# Reshaping a minibinder against adenosylcobinamide kinase

The target is adenosylcobinamide kinase from Clostridia, an enzyme of vitamin B12 coenzyme synthesis; the sequence here may be one domain of it. The site brings together an exposed strand edge near the C-terminus, the turn leading into it, and a loop and helix near the N-terminus.

Target sequence: MILVTGGSSQGKREFVRQYLGEQDADGFVWTEGEKASWEEFMDGRFCRDFQLFVRRVMEGSAGPSCRERKGLSTDQILEQLLEELLAGPKNRVLVTDEIGCGIVPAEAFERLYREETGRLCCRIAGEAEEVWRVCCGAGMRIK

Starting minibinder, 72 residues: MSEEQIEKLRRFIDFLRKQGEYDYAENFEAVIEALEKGMEVHIDQDFMDELLEMAEKDPKAAIKKLKRVLAN

In silico complex, binder last:
Amino acid sequence: MILVTGGSSQGKREFVRQYLGEQDADGFVWTEGEKASWEEFMDGRFCRDFQLFVRRVMEGSAGPSCRERKGLSTDQILEQLLEELLAGPKNRVLVTDEIGCGIVPAEAFERLYREETGRLCCRIAGEAEEVWRVCCGAGMRIK
Amino acid sequence: MSEEQIEKLRRFIDFLRKQGEYDYAENFEAVIEALEKGMEVHIDQDFMDELLEMAEKDPKAAIKKLKRVLAN
């Protein structure tokens, strides 16, 4: 897996298309963290807006099947998210916005969301083969 | 990575600061730091050349193009 990070509006999608996308005849299709179901995201090769997918999971608007969610805490669901994500496509490129820069949010959910997304990204970066930070359209290899 | 790449980036940083785009200028400085440290960096040189040329002729159009492309 390759992890791609960077601030909002830094050109992360175009960086992936240009430098990390394989030139396969099957075309390049984004799996969207804002819209994808749990199954769609876990099967996606090129996934973007991971931070928005995490938010939807924490809000309860995305997740494993209703039967699988019954009796599970948010922490247990996020642990399952990480497990399935890492067990998915070996050639996955995962794109996320960096959250946690700037002012600490006043609302408890927003603080928890920032903390949990940061923990997930750190654990993903530990397992990823490559980690990139994109600044102003330039990709800088961290790992 | 060439000294020419760094010089082009510095020229564009100077342009951004003159236009009051300090956040973008700082982000481009981070790219220069990565290049100077010998990190693996990938930059679209044709895009940078276009922006530099545009900045001389139409500064506001250059900023608008930068922001539009970076939204992707």

The binder's second helix lies across target Cys136, Ala138 and Met140. The following loop pairs its backbone with target Gly139 and Arg141, while the binder's C-terminal end reaches the target stretch from Gln10 to Glu14. All structures and binding outcomes here are computational predictions, not assay results. Each step modifies the running best, initially the starting design.

## Step 1: A34L

Binder Ala34, in the second helix, rests against target Met140. Scoring A34L suggests far poorer predicted binding, so alanine stays. The variant cannot be placed reliably on the target, leaving no contacts to inspect. A methyl group probably fits this close approach where a leucine cannot.

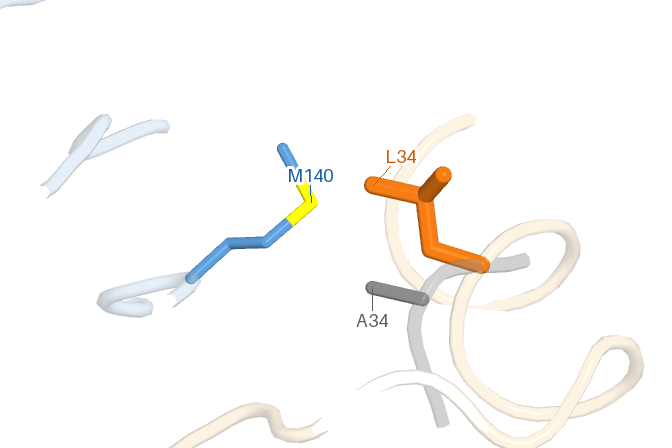
A34L beside target Met140, with the old side chain gray, the new one orange and the target blue. These views use one predicted model apiece and draw its polar contacts as dashes; the text counts only contacts that most of the models share.

## Step 2: L70F

Binder Leu70, in the fourth helix, touches target Gln10 and Cys136 and makes backbone hydrogen bonds with Gln10 and Gly11. Basically, L70F pushes predicted binding downward, and it is dropped. The ring also reaches target Gly137, but the bond to Gln10 disappears, as do bonds from the binder's tail to target Arg13 and Glu14. The added bulk may lever the tail out of place.

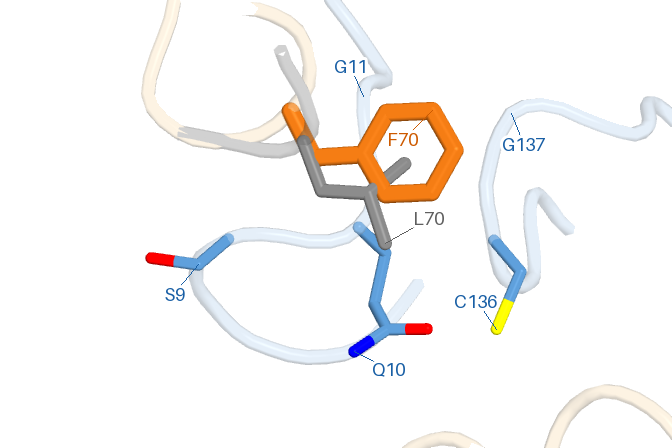
L70F among target Gln10, Gly11, Cys136 and Gly137.

## Step 3: L70I

The L70I variant puts an isomer in place of the same leucine, between target Gln10 and Cys136. It is predicted to be the weaker binder, so Leu70 remains. Isoleucine keeps target Cys136 and Gly11 but loses Gln10, and the tail again releases target Glu14. Since volume is unchanged, shape seems to matter here too.

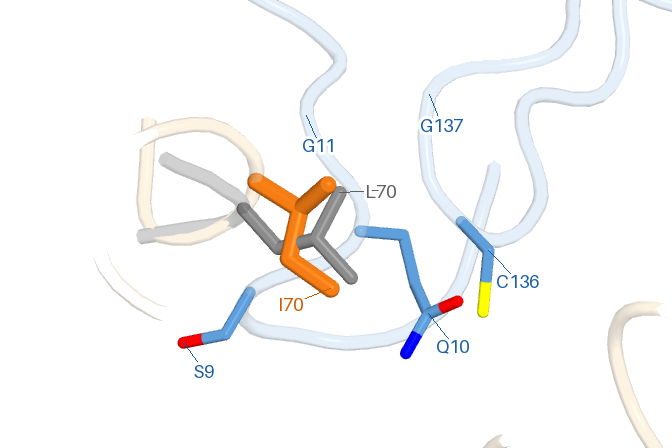
L70I with target Gln10, Gly11 and Cys136.

## Step 4: I43V

Binder Ile43, in the pairing loop, only grazes target Tyr19 and Ala138. Our model estimates that I43V leaves binding about the same, and it is not adopted. Valine skims the same residues, so the missing carbon probably contributes little.

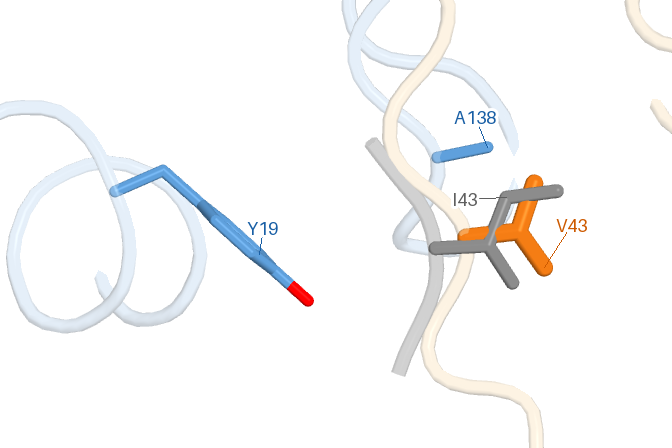
I43V near target Tyr19 and Ala138.

## Step 5: H42W

In the same binder loop, His42 lies against target Tyr19 and Trp132 and pairs its backbone with Gly139. Scoring H42W suggests better predicted binding, and this becomes the running best.

Tryptophan preserves the backbone bond but leans on Phe15 and Gln18 of the target helix. Its broad ring plausibly covers this partly aromatic surface better than histidine does. The gain comes even though binder Asn27 loses its hydrogen bond to target Gln10 and binder Val41 eases off target Met140.

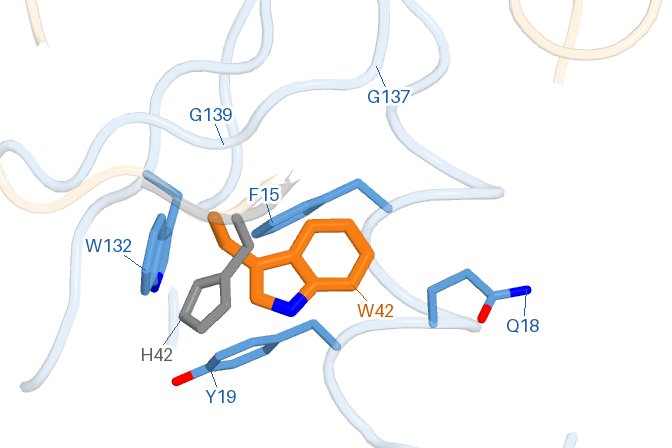
H42W among target Phe15, Gln18, Tyr19, Trp132 and Gly139.

## Step 6: N27I

Binder Asn27, in the second helix, now sits against target Cys135 and Cys136. N27I pushes predicted binding sharply downward and is discarded. Isoleucine touches both cysteines too, while binder Asn72 loses a hydrogen bond to target Arg13. These contacts hardly explain so large a drop, though a side chain branching next to the backbone may crowd the target's turn.

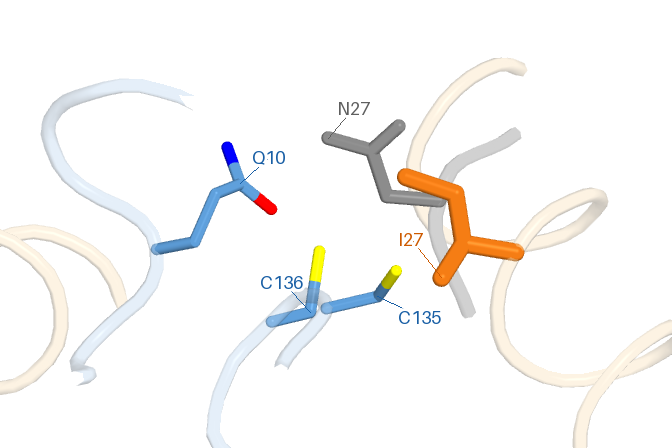
N27I facing target Gln10, Cys135 and Cys136.

## Step 7: W42T/N72D

The W42T/N72D variant changes binder Trp42, on target Phe15 and Gln18, and the binder's terminal Asn72, which hydrogen-bonds to target Arg13 and Glu14. It is modelled as the weaker binder, and neither replacement is kept.

Thr42 touches target Phe15 and Tyr19 but offers much less surface. Asp72 forms a salt bridge with target Lys12, yet also approaches the negative charge of target Asp97. Either the missing ring or that repulsion could be responsible.

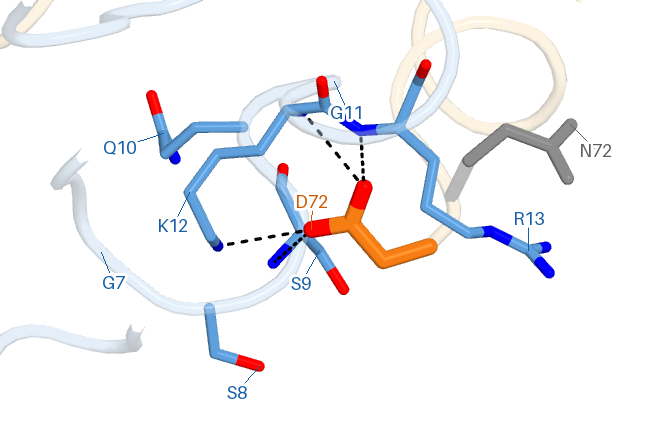
N72D beside the target segment from Gly7 to Arg13, including Lys12.

## Step 8: N27T/I43Y

Binder Asn27 contacts target Cys135 and Cys136, while binder Ile43 just brushes target Ala138. Our model estimates that N27T/I43Y greatly diminishes binding, so the pair is dropped. No dependable binding arrangement emerges. Threonine branches as isoleucine does and may crowd the turn similarly, but the bulky tyrosine could equally disrupt the loop.

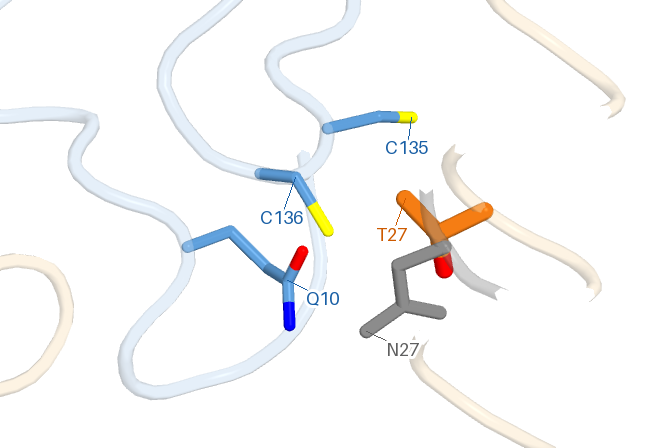
N27T with target Gln10, Cys135 and Cys136.

## Step 9: W42Y/L70F

Binder Trp42 covers target Phe15 and Gln18, and binder Leu70 meets target Gln10 and Cys136. Scoring W42Y/L70F suggests far poorer predicted binding, and the running best stands.

Tyr42 adds target Trp132, Phe70 adds packing against target Gly11 and Gly137, and the second helix gains hydrogen bonds. However, binder Asn72 loses bonds to target Arg13 and Glu14. The disturbed tail echoes L70F alone, although the tyrosine's share cannot be separated out.

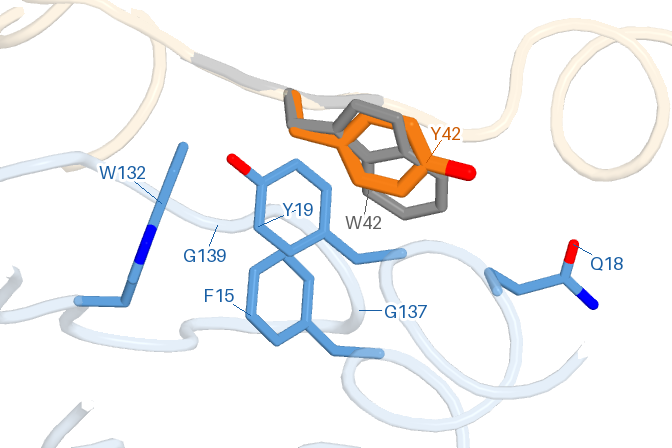
W42Y with target Phe15, Gln18, Trp132 and Gly139.

## Step 10: N72Q

Binder Asn72 bonds through its backbone to target Arg13 and Glu14, and through its side chain to Arg13. Basically, N72Q moves predicted binding nowhere, so asparagine stays. Glutamine holds target Arg13 through backbone bonds alone, which suggests that the exact reach of this amide matters little.

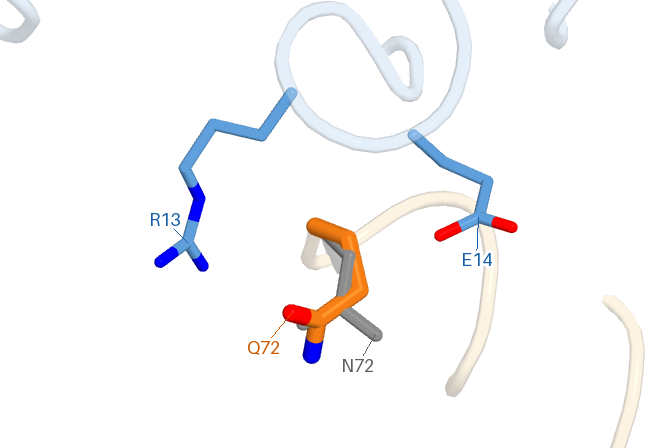
N72Q next to target Arg13 and Glu14.

## Step 11: N27Y

The N27Y variant places a large ring where binder Asn27 meets target Cys135 and Cys136. It is predicted to bind more weakly than the running best and is set aside.

Tyrosine hydrogen-bonds to the backbone of target Arg133 and Ala138 and reaches Met140. But the whole binder shifts, and its tail loses backbone bonds to target Arg13. The ring apparently finds room only by displacing the rest of the interface.

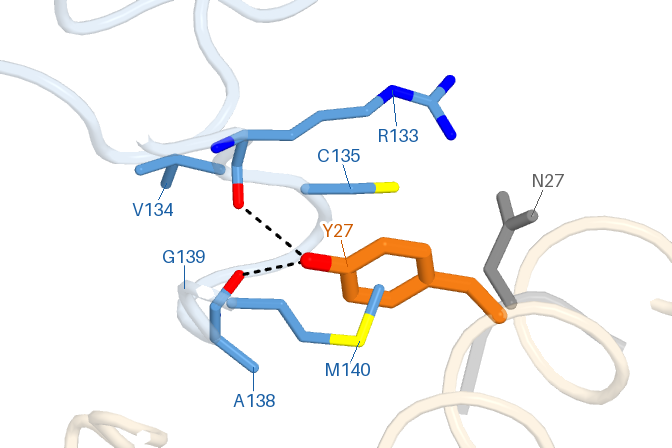
N27Y near target Arg133, Cys135, Ala138 and Met140, with the old binder laid onto the new pose.

## Step 12: V41F

Binder Val41, in the pairing loop, lightly touches target Ala138, Gly139 and Met140. Our model estimates that V41F diminishes binding, so valine is retained. Phenylalanine settles against target Met140, but binder Leu70 and Ala71 lose contacts with target Gln10, Gly11 and Arg13. Extra bulk here may alter how the binder seats along the strand.

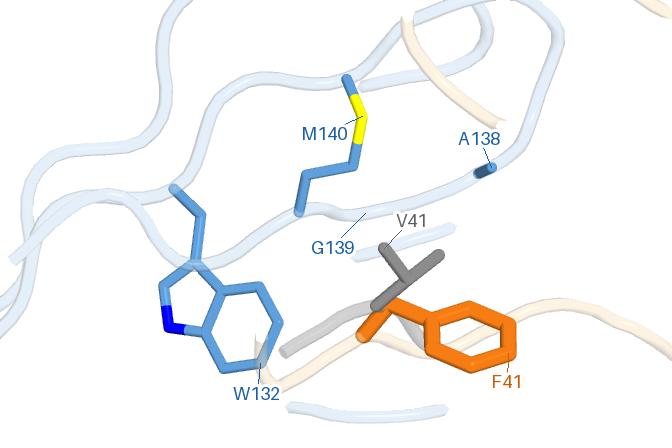
V41F beside target Trp132, Ala138, Gly139 and Met140.

## Step 13: N27G

N27G removes the binder side chain lying against target Cys135 and Cys136. Scoring it suggests better predicted binding, and it joins H42W in the running best.

Glycine makes only glancing contact with the cysteines, and nothing new appears elsewhere. Relief of crowding is the likeliest explanation, consistent with the setbacks of the variants carrying isoleucine, threonine or tyrosine here. Glycine usually costs a helix some stability, but clearance for the target's turn may be worth more.

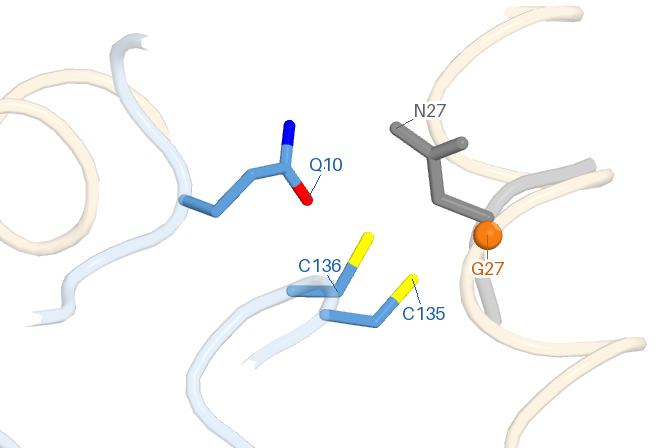
N27G opposite target Gln10, Cys135 and Cys136.

## Step 14: W42Y/V69H

Binder Trp42 now spans target Phe15, Gln18 and Tyr19, while Val69, in the binder's fourth helix, skims target Gly11 and Glu14. W42Y/V69H leaves predicted binding basically where it is and is not carried forward.

Tyr42 contacts target Phe15, Tyr19 and Trp132, and His69 rests on target Glu14. Tyrosine may be an adequate aromatic substitute, or the two replacements may offset each other.

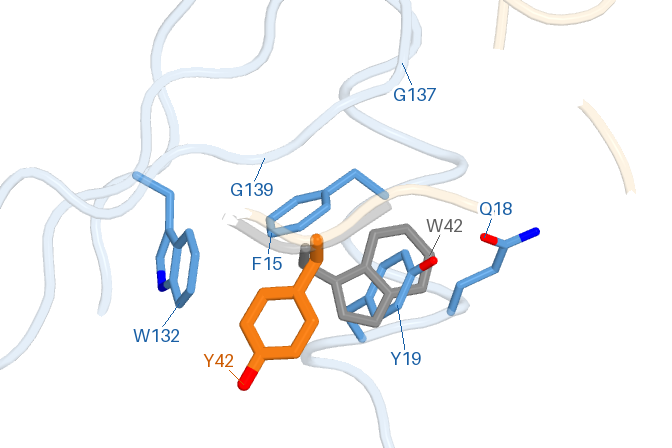
W42Y among target Phe15, Gln18, Tyr19 and Trp132.

## Step 15: Q5K/E7R

The Q5K/E7R variant alters Gln5 and Glu7 in the binder's first helix, neither of which has a lasting target contact. It is predicted to be the stronger binder and becomes the running best.

Lys5 and Arg7 also stay off the target. Elsewhere, binder Tyr24 and Ala30 gain contact with target Cys136 and Met140 respectively, while binder Leu70 and Asn72 lose backbone bonds to the target. The contacts give no clear explanation. Added positive charge could act at a distance or within the binder's fold, and neither replacement can be credited alone.

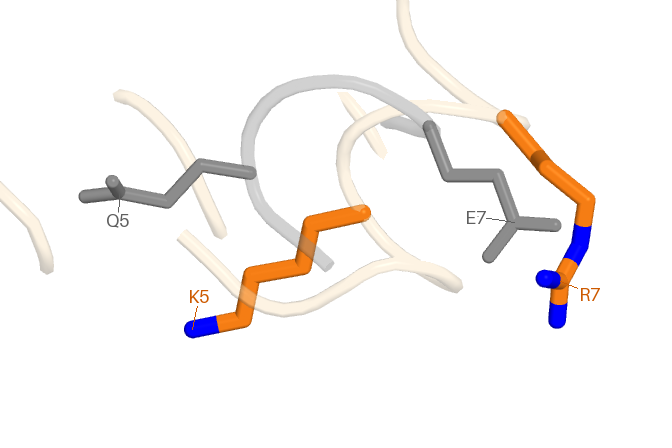
Q5K/E7R with the old binder laid onto the new pose and no target residue close enough to draw.

## Step 16: D44N

Binder Asp44, in the pairing loop, scarcely reaches target Gln18. Our model estimates that D44N does not appreciably change binding, so aspartate stays. Asparagine does hydrogen-bond to target Gln18, but such a bond at the rim probably just replaces one to water.

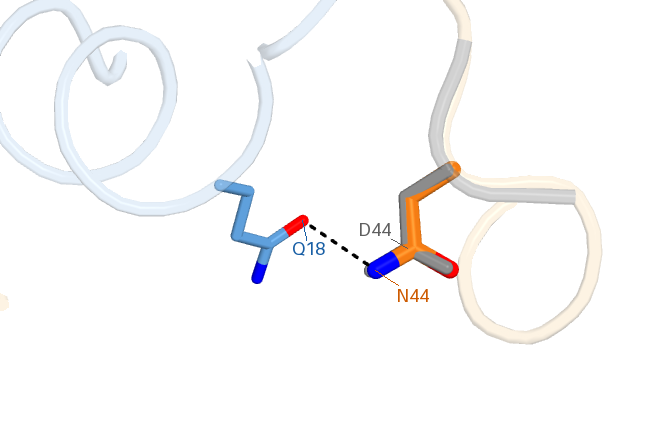
D44N beside target Gln18.

## Step 17: V41L

Binder Val41 remains in light contact with target Gly139 and Met140. Scoring V41L suggests poorer predicted binding, and it is dropped. Like phenylalanine, leucine engages target Met140, this time with no loss elsewhere. The contacts do not explain the decline, though both larger residues may strain the paired loop.

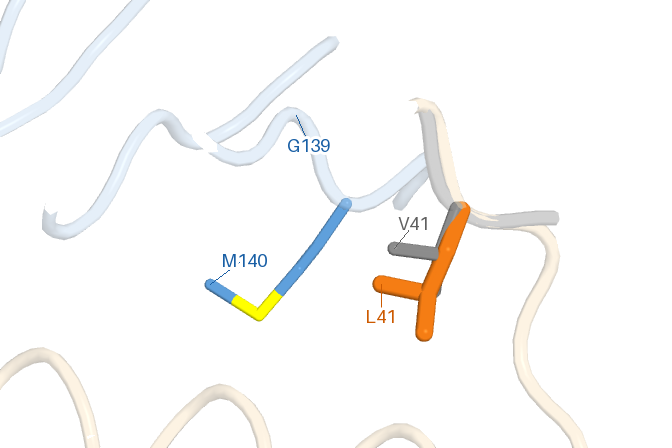
V41L with target Gly139 and Met140.

## Step 18: K57R

Binder Lys57, in the third helix, has no persistent contact with the target. Basically, K57R pushes predicted binding neither up nor down, and lysine is kept. Arginine carries the same charge and likewise stays clear of the interface, which probably accounts for the result.

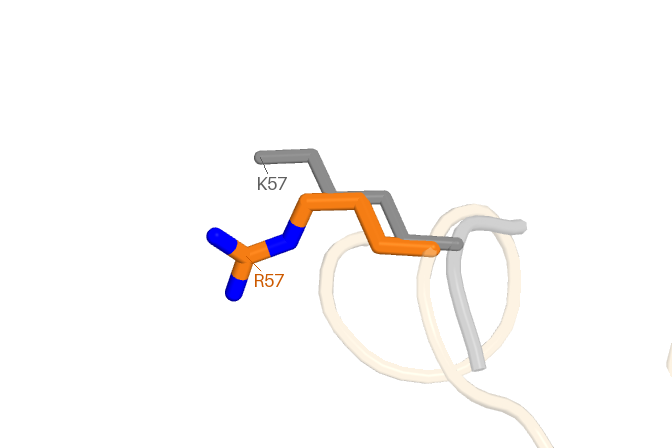
K57R, with no target residue near enough to draw.

## The final design: Q5K/E7R/N27G/H42W

The overall best is the design from step 15. It is predicted to bind far better than the start, and its interface is modelled with confidence.

Final sequence: MSEEKIRKLRRFIDFLRKQGEYDYAEGFEAVIEALEKGMEVWIDQDFMDELLEMAEKDPKAAIKKLKRVLAN

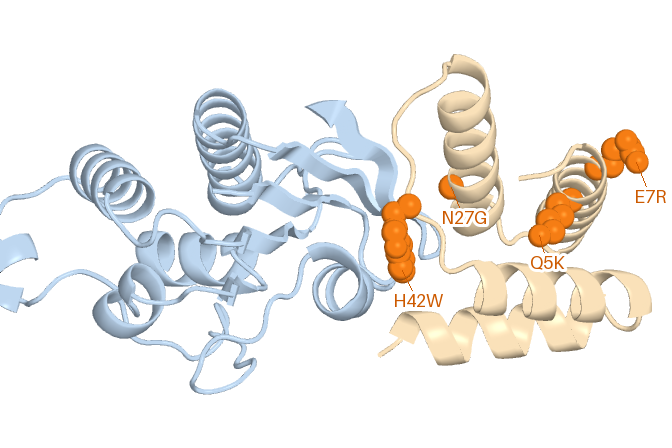
The final complex, with the target pale blue, the binder pale orange and the side chains changed by Q5K/E7R/N27G/H42W as orange spheres.

## What this target wants from a binder

The predictions favor a loop paired with the target's strand edge, with backbone bonds from binder positions 40 and 42 to target Arg141 and Gly139. Binder Glu40, never varied, adds a salt bridge to target Arg141, a hydrogen bond to Tyr19 and packing against Trp132. Binder position 42 suits a large aromatic over target Phe15, Gln18 and Tyr19, with tryptophan best supported. Between them, valine is preferred to leucine or phenylalanine at 41.

Along the binder's second helix, the predictions favor small residues at the close approaches: glycine at 27 and alanine at 34. Around these, binder Tyr24 and Phe28 meet target Cys136, binder Val31 meets target Ala138, and binder Ala30 joins Ala34 on target Met140. Leucine is the preferred shape at binder position 70, against target Gln10 and Cys136. Lys5 and Arg7 in the binder are favored as a pair, for uncertain reasons, while conservative replacements at 43, 44, 57 and 72 make little difference.

Above all, the predictions argue against added bulk or branching near the backbone at binder positions 27 and 70, and against enlarging 34 or 41, even where the bigger side chain makes new contacts.